Interviewer: The target is the Activator of Hsp90 ATPase homologue 1/2-like C-terminal domain-containing protein from Bacillales: MEHNTIEQEIFIDAPVQKVWEFVSAPAWWVGENGPDHITIDGNRVVAECKYGRFPVLIETTNAPSSIACRWASSYPGEEPKAGNSTLVEFSLTPENGGTQLKVTESGFAHLDAPESDQIRFFEENSEGWSMMLNVIKDRAQ

The starting minibinder has 91 residues: RNGEFNVYKLLMYLFAKYRMLAERLEEAEEEGEEEEEEELEEEMEVALELIEELLHMMTPERIRRLIERNGGEPPEIRRLMRRVLREKERQ

Co-folded model of the target and the binder:
Amino acid sequence: MEHNTIEQEIFIDAPVQKVWEFVSAPAWWVGENGPDHITIDGNRVVAECKYGRFPVLIETTNAPSSIACRWASSYPGEEPKAGNSTLVEFSLTPENGGTQLKVTESGFAHLDAPESDQIRFFEENSEGWSMMLNVIKDRAQ
Amino acid sequence: RNGEFNVYKLLMYLFAKYRMLAERLEEAEEEGEEEEEEELEEEMEVALELIEELLHMMTPERIRRLIERNGGEPPEIRRLMRRVLREKERQ
């Protein structure tokens, strides 16, 4: 329970639409300069780079305010499913002429892995989102 | 660049991939599947090369943290992290 859901947020001094353009491309973080190739089939996005394949399932999209997708970040190449994946949700709220961006990633406690691995994955991704929110802010402002 | 986040996430993926390949190699060895064993060993070598490449993009401070938090990784990965850390600290 304590290591099941990451929740972080940041204020970005940019319009919601500009922030949306970054977060609505759910495989944009793959590769050194983004993915080499993207395949889209319905709600399934597969990003590829020399390091591997990263399938992502887009579950909901309410442009420009929210997007939720599922990924198997700790199980390379695997399709997201029960036991190997977490749910990532971005929520964008207009505020004071800018955007309050919130990210959640949930389901670490349901990964088919020992509790120590679940906690490690949670902590790693929490650090990652902290850095990524700042990247989004720097790029959008 | 996109910053350390892309490198960090890719590194975590490769650690997981290496572990998965090692598990499959153990299974192939138990079953006597020599062709699969050779393929898996080759994939593991490539994964280590890519891991090394990514580690060189990270700061020494970040690698130190990885070593502290990833004591459960296979010996090959742990030795690689320590080696790259030493190389970067001399620079």
């Amino acid at each position: 329970m304590e290591h099941n859901t990451i929740e972080q947020e940041i204020f970005i001094d940019a319009p919601v639409q500009k922030v949306w353009e970054f977060v609505s491309a759910p495989a944009w973080w793959v590769g050194e300069n983004g993915p080499d190739h993207i395949t889209i089939d319905g709600n399934r996005v597969v990003a590829e780079c020399k390091y591997g394949r990263f399938p992502v399932l887009i579950e909901t999209t309410n442009a420009p305010s929210s997007i939720a997708c599922r990924w198997a970040s700790s199980y390379p190449g695997e399709e997201p499913k029960a036991g190997n994946s977490t749910l990532v949700e971005f929520s964008l709220t207009p505020e004071n002429g800018g955007t309050q961006l919130k990210v959640t990633e949930s389901g670490f406690a349901h990964l088919d892995a020992p509790e120590s691995d679940q906690i490690r994955f949670f902590e790693e991704n929490s650090e990652g989102w902290s850095m990524m929110l700042n990247v989004i802010k720097d790029r959008a402002q | 660049r996109n910053g350390e986040f892309n490198v960090y996430k890719l590194l975590m993926y490769l650690f997981a991939k290496y572990r998965m390949l090692a598990e499959r190699l153990e299974e192939a060895e138990e079953e006597g599947e020599e062709e699969e064993e050779e393929e898996l060993e080759e994939e593991m070598e490539v994964a280590l090369e890519l891991i090394e490449e990514l580690l060189h993009m990270m700061t020494p401070e970040r690698i130190r943290r990885l070593i502290e938090r990833n004591g459960g990784e296979p010996p090959e990965i742990r030795r690689l992290m320590r080696r790259v850390l030493r190389e970067k600290e001399r620079q």

What does the site offer?

Designer: The target presents aromatic Tyr51, Phe54 and Trp71, backbone around Trp29 to Gly31, a loop bearing Pro76, and a helix carrying Glu124, Glu127, Met131, Met132 and Val135. All structures and binding changes here are computed rather than measured.

Interviewer: Gain, loss or no change from F5Y with N6T?

Designer: A predicted gain, making this candidate the reference. The start has no reliable placement, but now binder Tyr5, in helix 1, rests against target Gly128, Met131 and Met132. Binder Thr6 touches target Gly31 and hydrogen-bonds to the backbone of Val30. Either swap could be responsible.

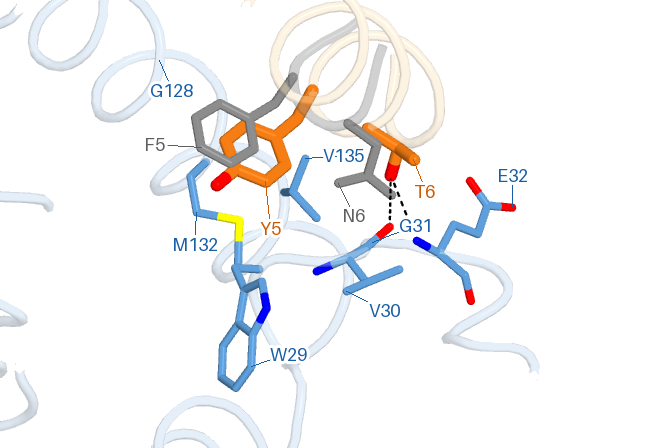
F5Y and N6T, with old side chains gray, new ones orange, and target residues including Val30, Gly31 and Met132 blue. Here and below, any dashes link polar atoms that lie close in one sampled model; the text follows the consensus of the predictions, so the two can differ.

Interviewer: Does K17M render the binder less effective?

Designer: Yes, far less, by prediction. Binder Lys17 lies against target Pro76, and with methionine no dependable pose emerges. That contact alone doesn't explain the loss, since methionine could also pack against proline.

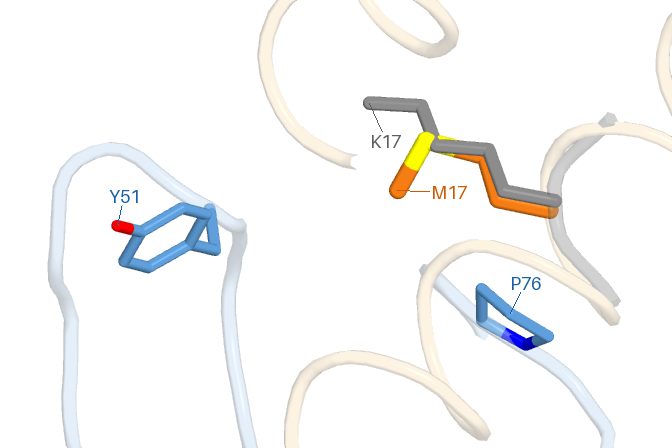
K17M overlaid on the reference pose, with target Tyr51 and Pro76.

Interviewer: Is Y5E a gain-of-affinity swap?

Designer: No, predicted affinity falls sharply, and the placement becomes uncertain. Replacing binder Tyr5 with glutamate would put a charge against target Met131 and Met132, probably a poor fit for that greasy surface.

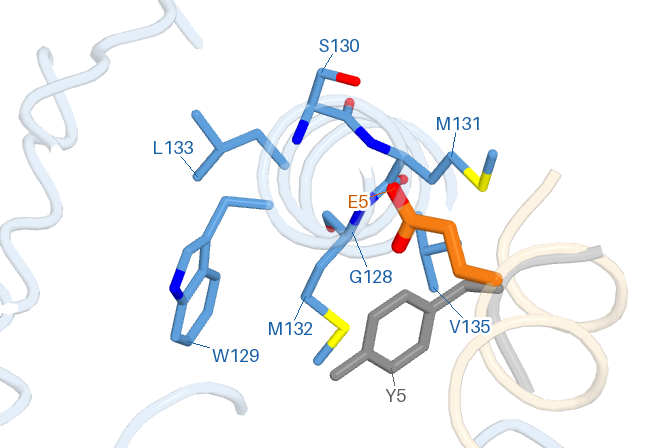
Y5E overlaid on the reference pose, with target Gly128, Met131 and Met132.

Interviewer: Gain, loss or no change from T6G with K9V?

Designer: A large predicted loss, without a settled pose. Glycine removes the binder's Thr6 side chain beside target Val30 and Gly31, while valine shortens binder Lys9, which leans on target Trp71. Both replacements also tend to weaken helices, so either could be to blame.

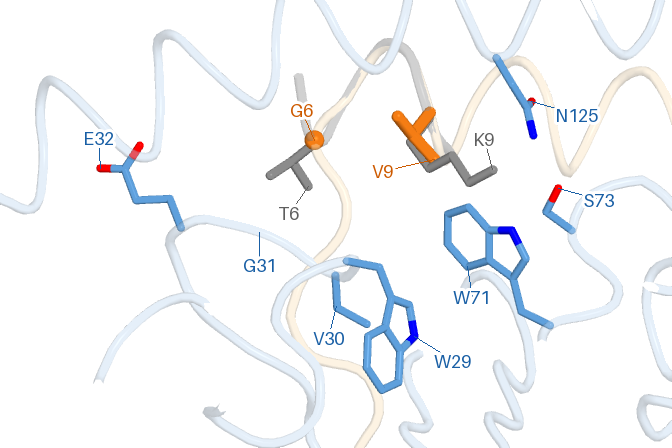
T6G and K9V overlaid on the reference pose, with target Val30, Gly31 and Trp71.

Interviewer: Do L10V and L50D make the binder less effective?

Designer: Yes, modelled binding weakens, and the pose is unclear. Binder Leu10 contacts target Tyr51 and Phe54, and binder Leu50 meets the same tyrosine from helix 2. Valine may fall short of those rings, and aspartate brings charge where leucine offers hydrophobic cover.

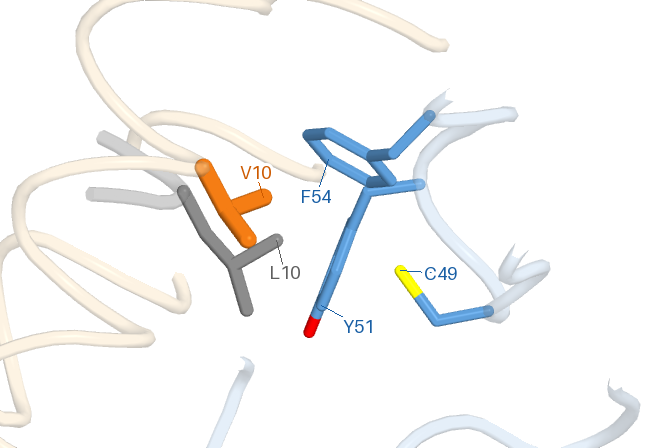
L10V with target Cys49, Tyr51 and Phe54.

Interviewer: Does K9E with E73D improve affinity?

Designer: No, computed affinity drops steeply, leaving no trustworthy placement. Binder Glu73, in a loop, sits near the like charge of target Glu124, and aspartate keeps that charge. Reversing the charge of binder Lys9 beside target Trp71 seems the likelier cause, though the pair can't establish it.

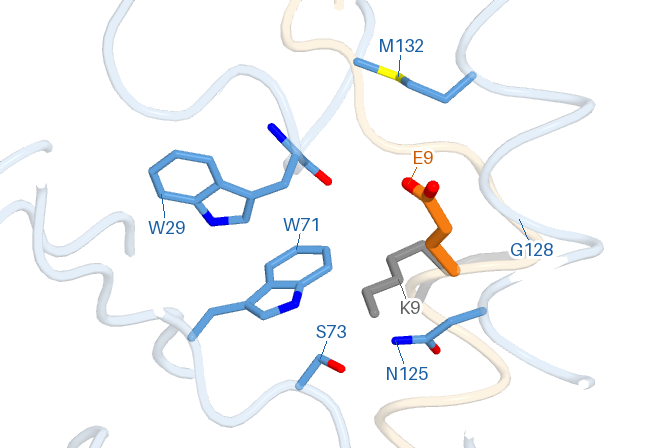
K9E overlaid on the reference pose, with target Trp29, Trp71 and Ser73.

Interviewer: Gain, loss or no change from N2G with Y5F?

Designer: A predicted loss, with the pose unresolved. Binder Asn2 only grazes target Glu32, Val135 and Arg139. Phenylalanine keeps the ring that binder Tyr5 lays against the target's methionines, losing just the hydroxyl. These contacts offer no clear explanation.

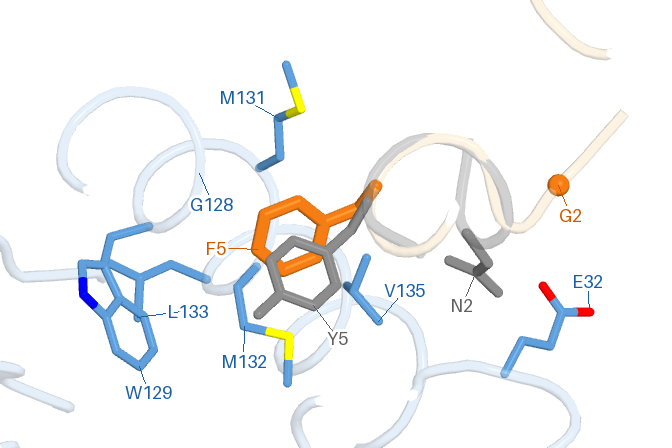
N2G and Y5F overlaid on the reference pose, with target Glu32, Met131 and Val135.

Interviewer: Does Y8T render the binder less effective?

Designer: Yes, much less in the prediction, and it no longer finds a convincing position. Binder Tyr8 spreads over target Glu127, Gly128 and Met131 and hydrogen-bonds to the backbone of Glu124. Threonine keeps a hydroxyl but probably lacks the reach to do either job.

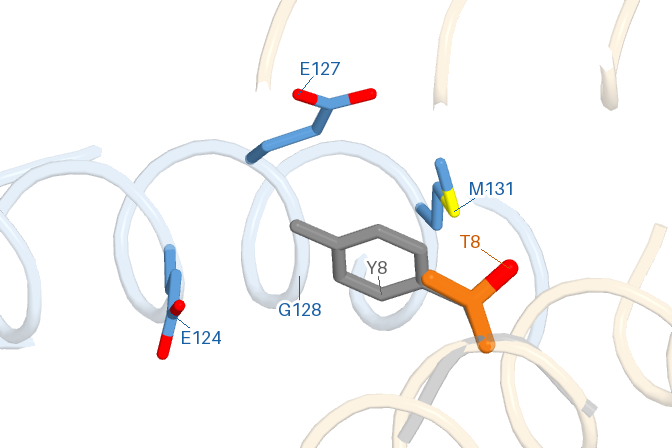
Y8T overlaid on the reference pose, with target Glu124, Glu127, Gly128 and Met131.

Interviewer: Is L54K a gain-of-affinity swap?

Designer: No, expected affinity is far lower, with no reliable pose. Binder Leu54, in helix 2, sits against target Tyr51. A flexible, charged lysine presumably covers that ring less well than a compact hydrophobic branch.

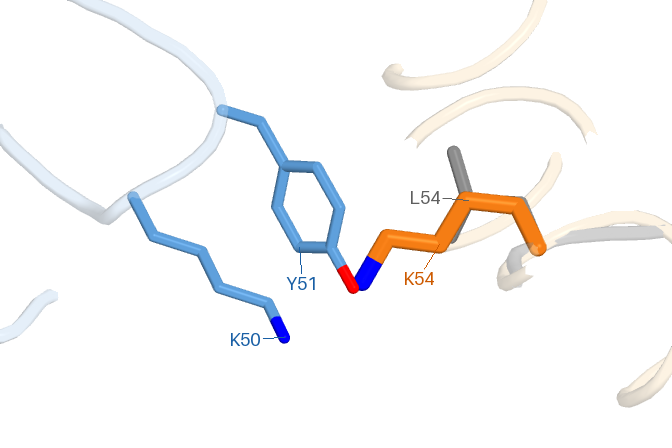
L54K overlaid on the reference pose, with target Lys50 and Tyr51.

Interviewer: Gain, loss or no change from L54Y with G72S?

Designer: A large computed loss, and an uncertain placement. Tyrosine may be too bulky where binder Leu54 meets target Tyr51, which, alongside the lysine result, suggests a need for leucine's shape. Binder Gly72 makes no lasting target contact, but serine could still disturb its loop.

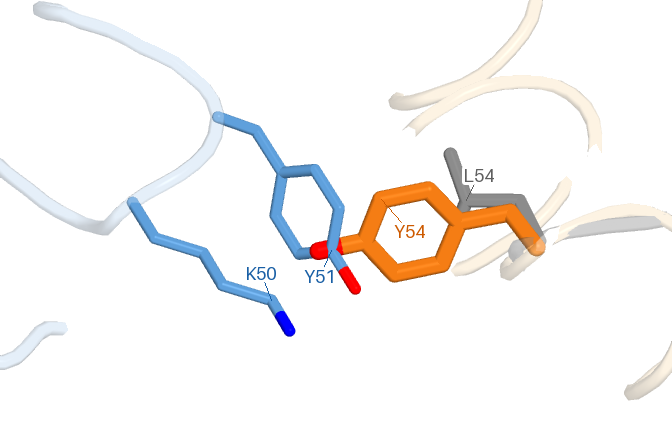
L54Y overlaid on the reference pose, with target Lys50 and Tyr51.

Interviewer: Do T6F and A16L make the binder less effective?

Designer: Yes, predicted binding is far weaker, without a clear pose. Phenylalanine has no hydroxyl to hydrogen-bond where binder Thr6 meets the target's Val30 backbone. Leucine adds bulk where binder Ala16 touches target Pro76. Crowding at either place is plausible.

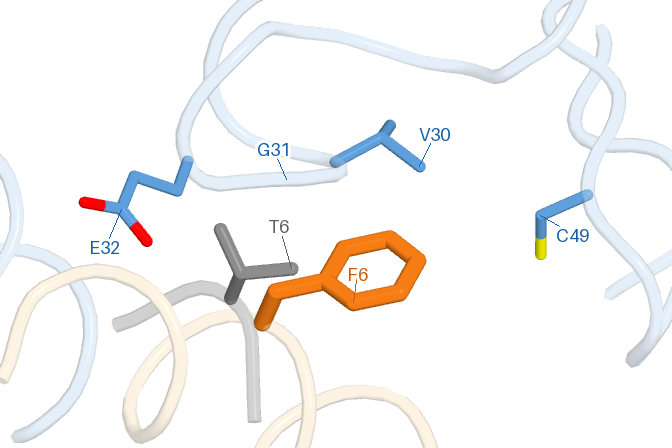
T6F with target Val30, Gly31, Glu32 and Cys49.

Interviewer: Does N2V with K9M raise affinity?

Designer: No, modelled affinity falls a long way, and the placement is doubtful. Binder Asn2 is peripheral, so suspicion falls on binder Lys9 against target Trp71. Methionine offers similar length without the amino group, hinting that this group matters, though N2V may contribute.

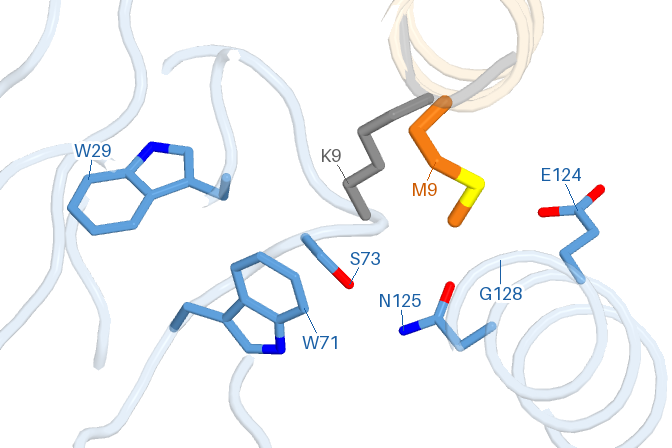
K9M overlaid on the reference pose, with target Trp71, Ser73 and Glu124.

Interviewer: Gain, loss or no change from Y5A with Y13S?

Designer: A predicted gain, and both join Thr6 in the new reference. Binder Ala5 keeps target Met131 and Met132 but gives up Gly128. Binder Ser13 keeps target Phe54 but gives up Gly52 and Pro76. Elsewhere, binder Leu14 now reaches target Tyr51, and binder Arg62 touches target Met131 and forms a salt bridge with Glu127, while binder Arg69 stops packing against that glutamate. The smaller side chains may let the helices settle differently, though neither swap can be credited alone.

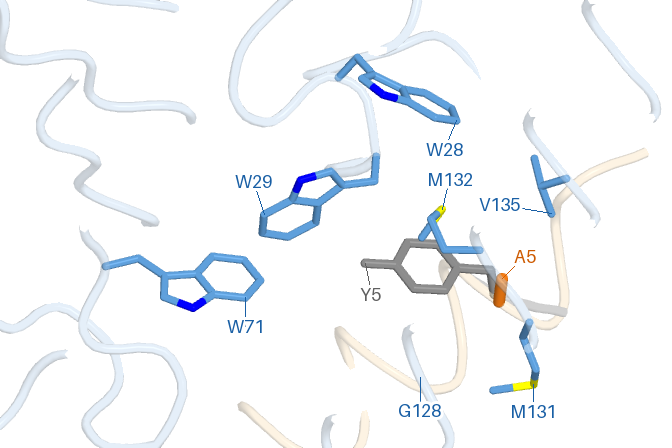
Y5A with target Gly128, Met131 and Met132.

Interviewer: Does G3N render the binder less effective?

Designer: No, it is predicted to be far more effective, and this candidate becomes the reference. Binder Gly3 has no consistent partner, whereas Asn3 rests on target Val135, perhaps steadying the binder's opening loop. Binder Thr6 also gains packing against target Val30. Binder Lys17 leaves target Pro76, and binder Glu73 is no longer near target Glu124, which may ease repulsion.

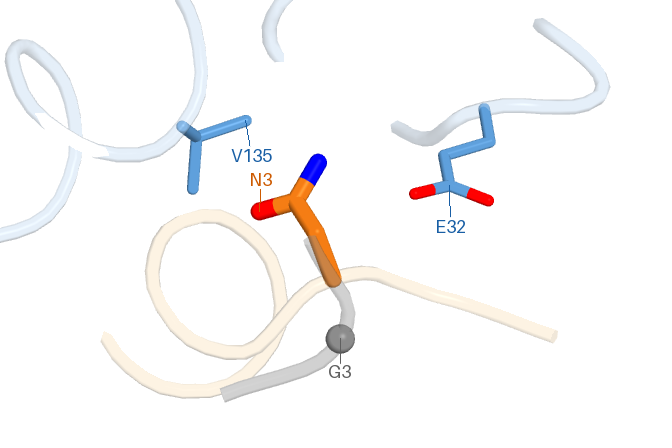
G3N with target Glu32 and Val135.

Interviewer: Is T6G with S13Y a gain-of-affinity pair?

Designer: No, computed affinity is much reduced, with no settled placement. In this reference, binder Thr6 hydrogen-bonds to the target's Trp29 backbone and nestles against Val30 and Gly31, a fit that glycine probably loses. Restoring tyrosine at binder position 13, beside target Phe54, might also obstruct the new seating.

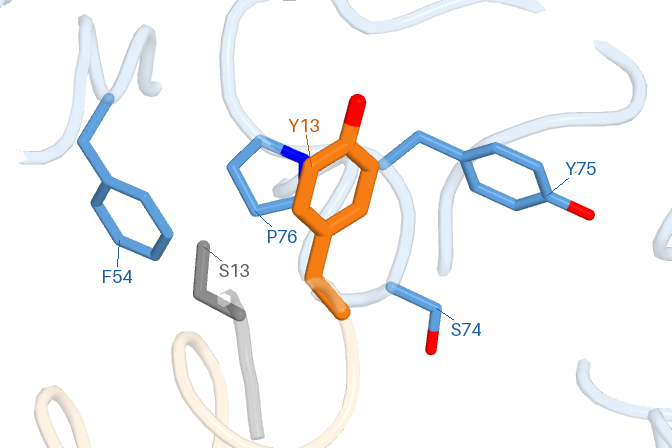
S13Y with target Phe54, Ser74, Tyr75 and Pro76.

Interviewer: Gain, loss or no change from K9V alone?

Designer: A large predicted loss, and the pose becomes unreliable. Binder Lys9 here lies along target Trp71 and hydrogen-bonds to both the backbone and side chain of Ser73. Valine lacks the length and the amino group, and losing that group would also fit the glutamate and methionine candidates.

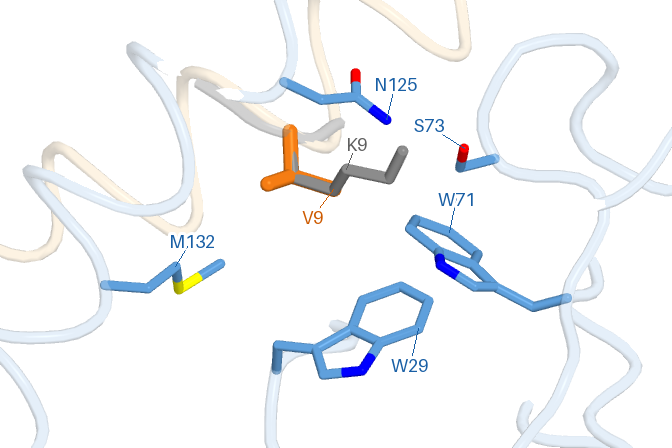
K9V with target Trp29, Trp71 and Ser73.

Interviewer: Which candidate is best overall?

Designer: The one carrying G3N, F5A, N6T and Y13S relative to the start, with far better predicted binding and a confidently modelled interface: RNNEATVYKLLMSLFAKYRMLAERLEEAEEEGEEEEEEELEEEMEVALELIEELLHMMTPERIRRLIERNGGEPPEIRRLMRRVLREKERQ

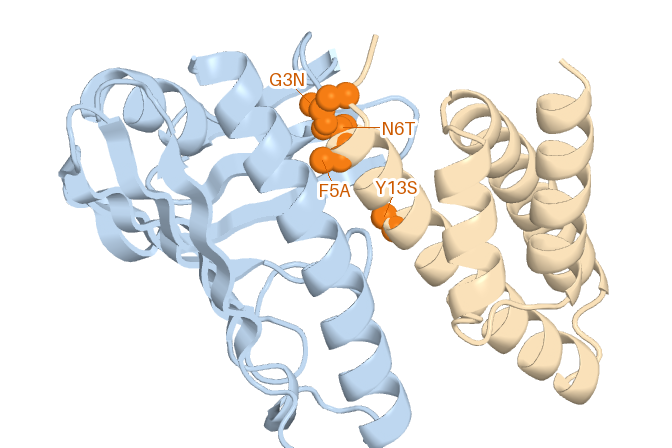
The final complex, with the target pale blue, the binder pale orange and side chains differing from the start as orange spheres.

Interviewer: So what does this target want from a binder?

Designer: The predictions favor a first helix with Tyr8 spanning the target helix around Gly128, Lys9 reaching target Trp71 and Ser73, and a small hydrogen-bonding Thr6 beside the target backbone. They favor binder Asn3 against target Val135, and leucines at binder positions 10, 50 and 54 around target Tyr51. Small residues at binder positions 5 and 13 are supported only as a pair. Modelled salt bridges join binder Glu53 to target Lys50, and binder Arg62, Arg65 and Arg69 to target Glu127, though no swap tests them.

The predictions argue against glutamate at binder position 5, lysine at 54, methionine at 17 and shortening at 8 or 9. Less directly, paired swaps warn against glycine or bulk at binder position 6, losing the amino group at 9, and reshaping the leucines around target Tyr51.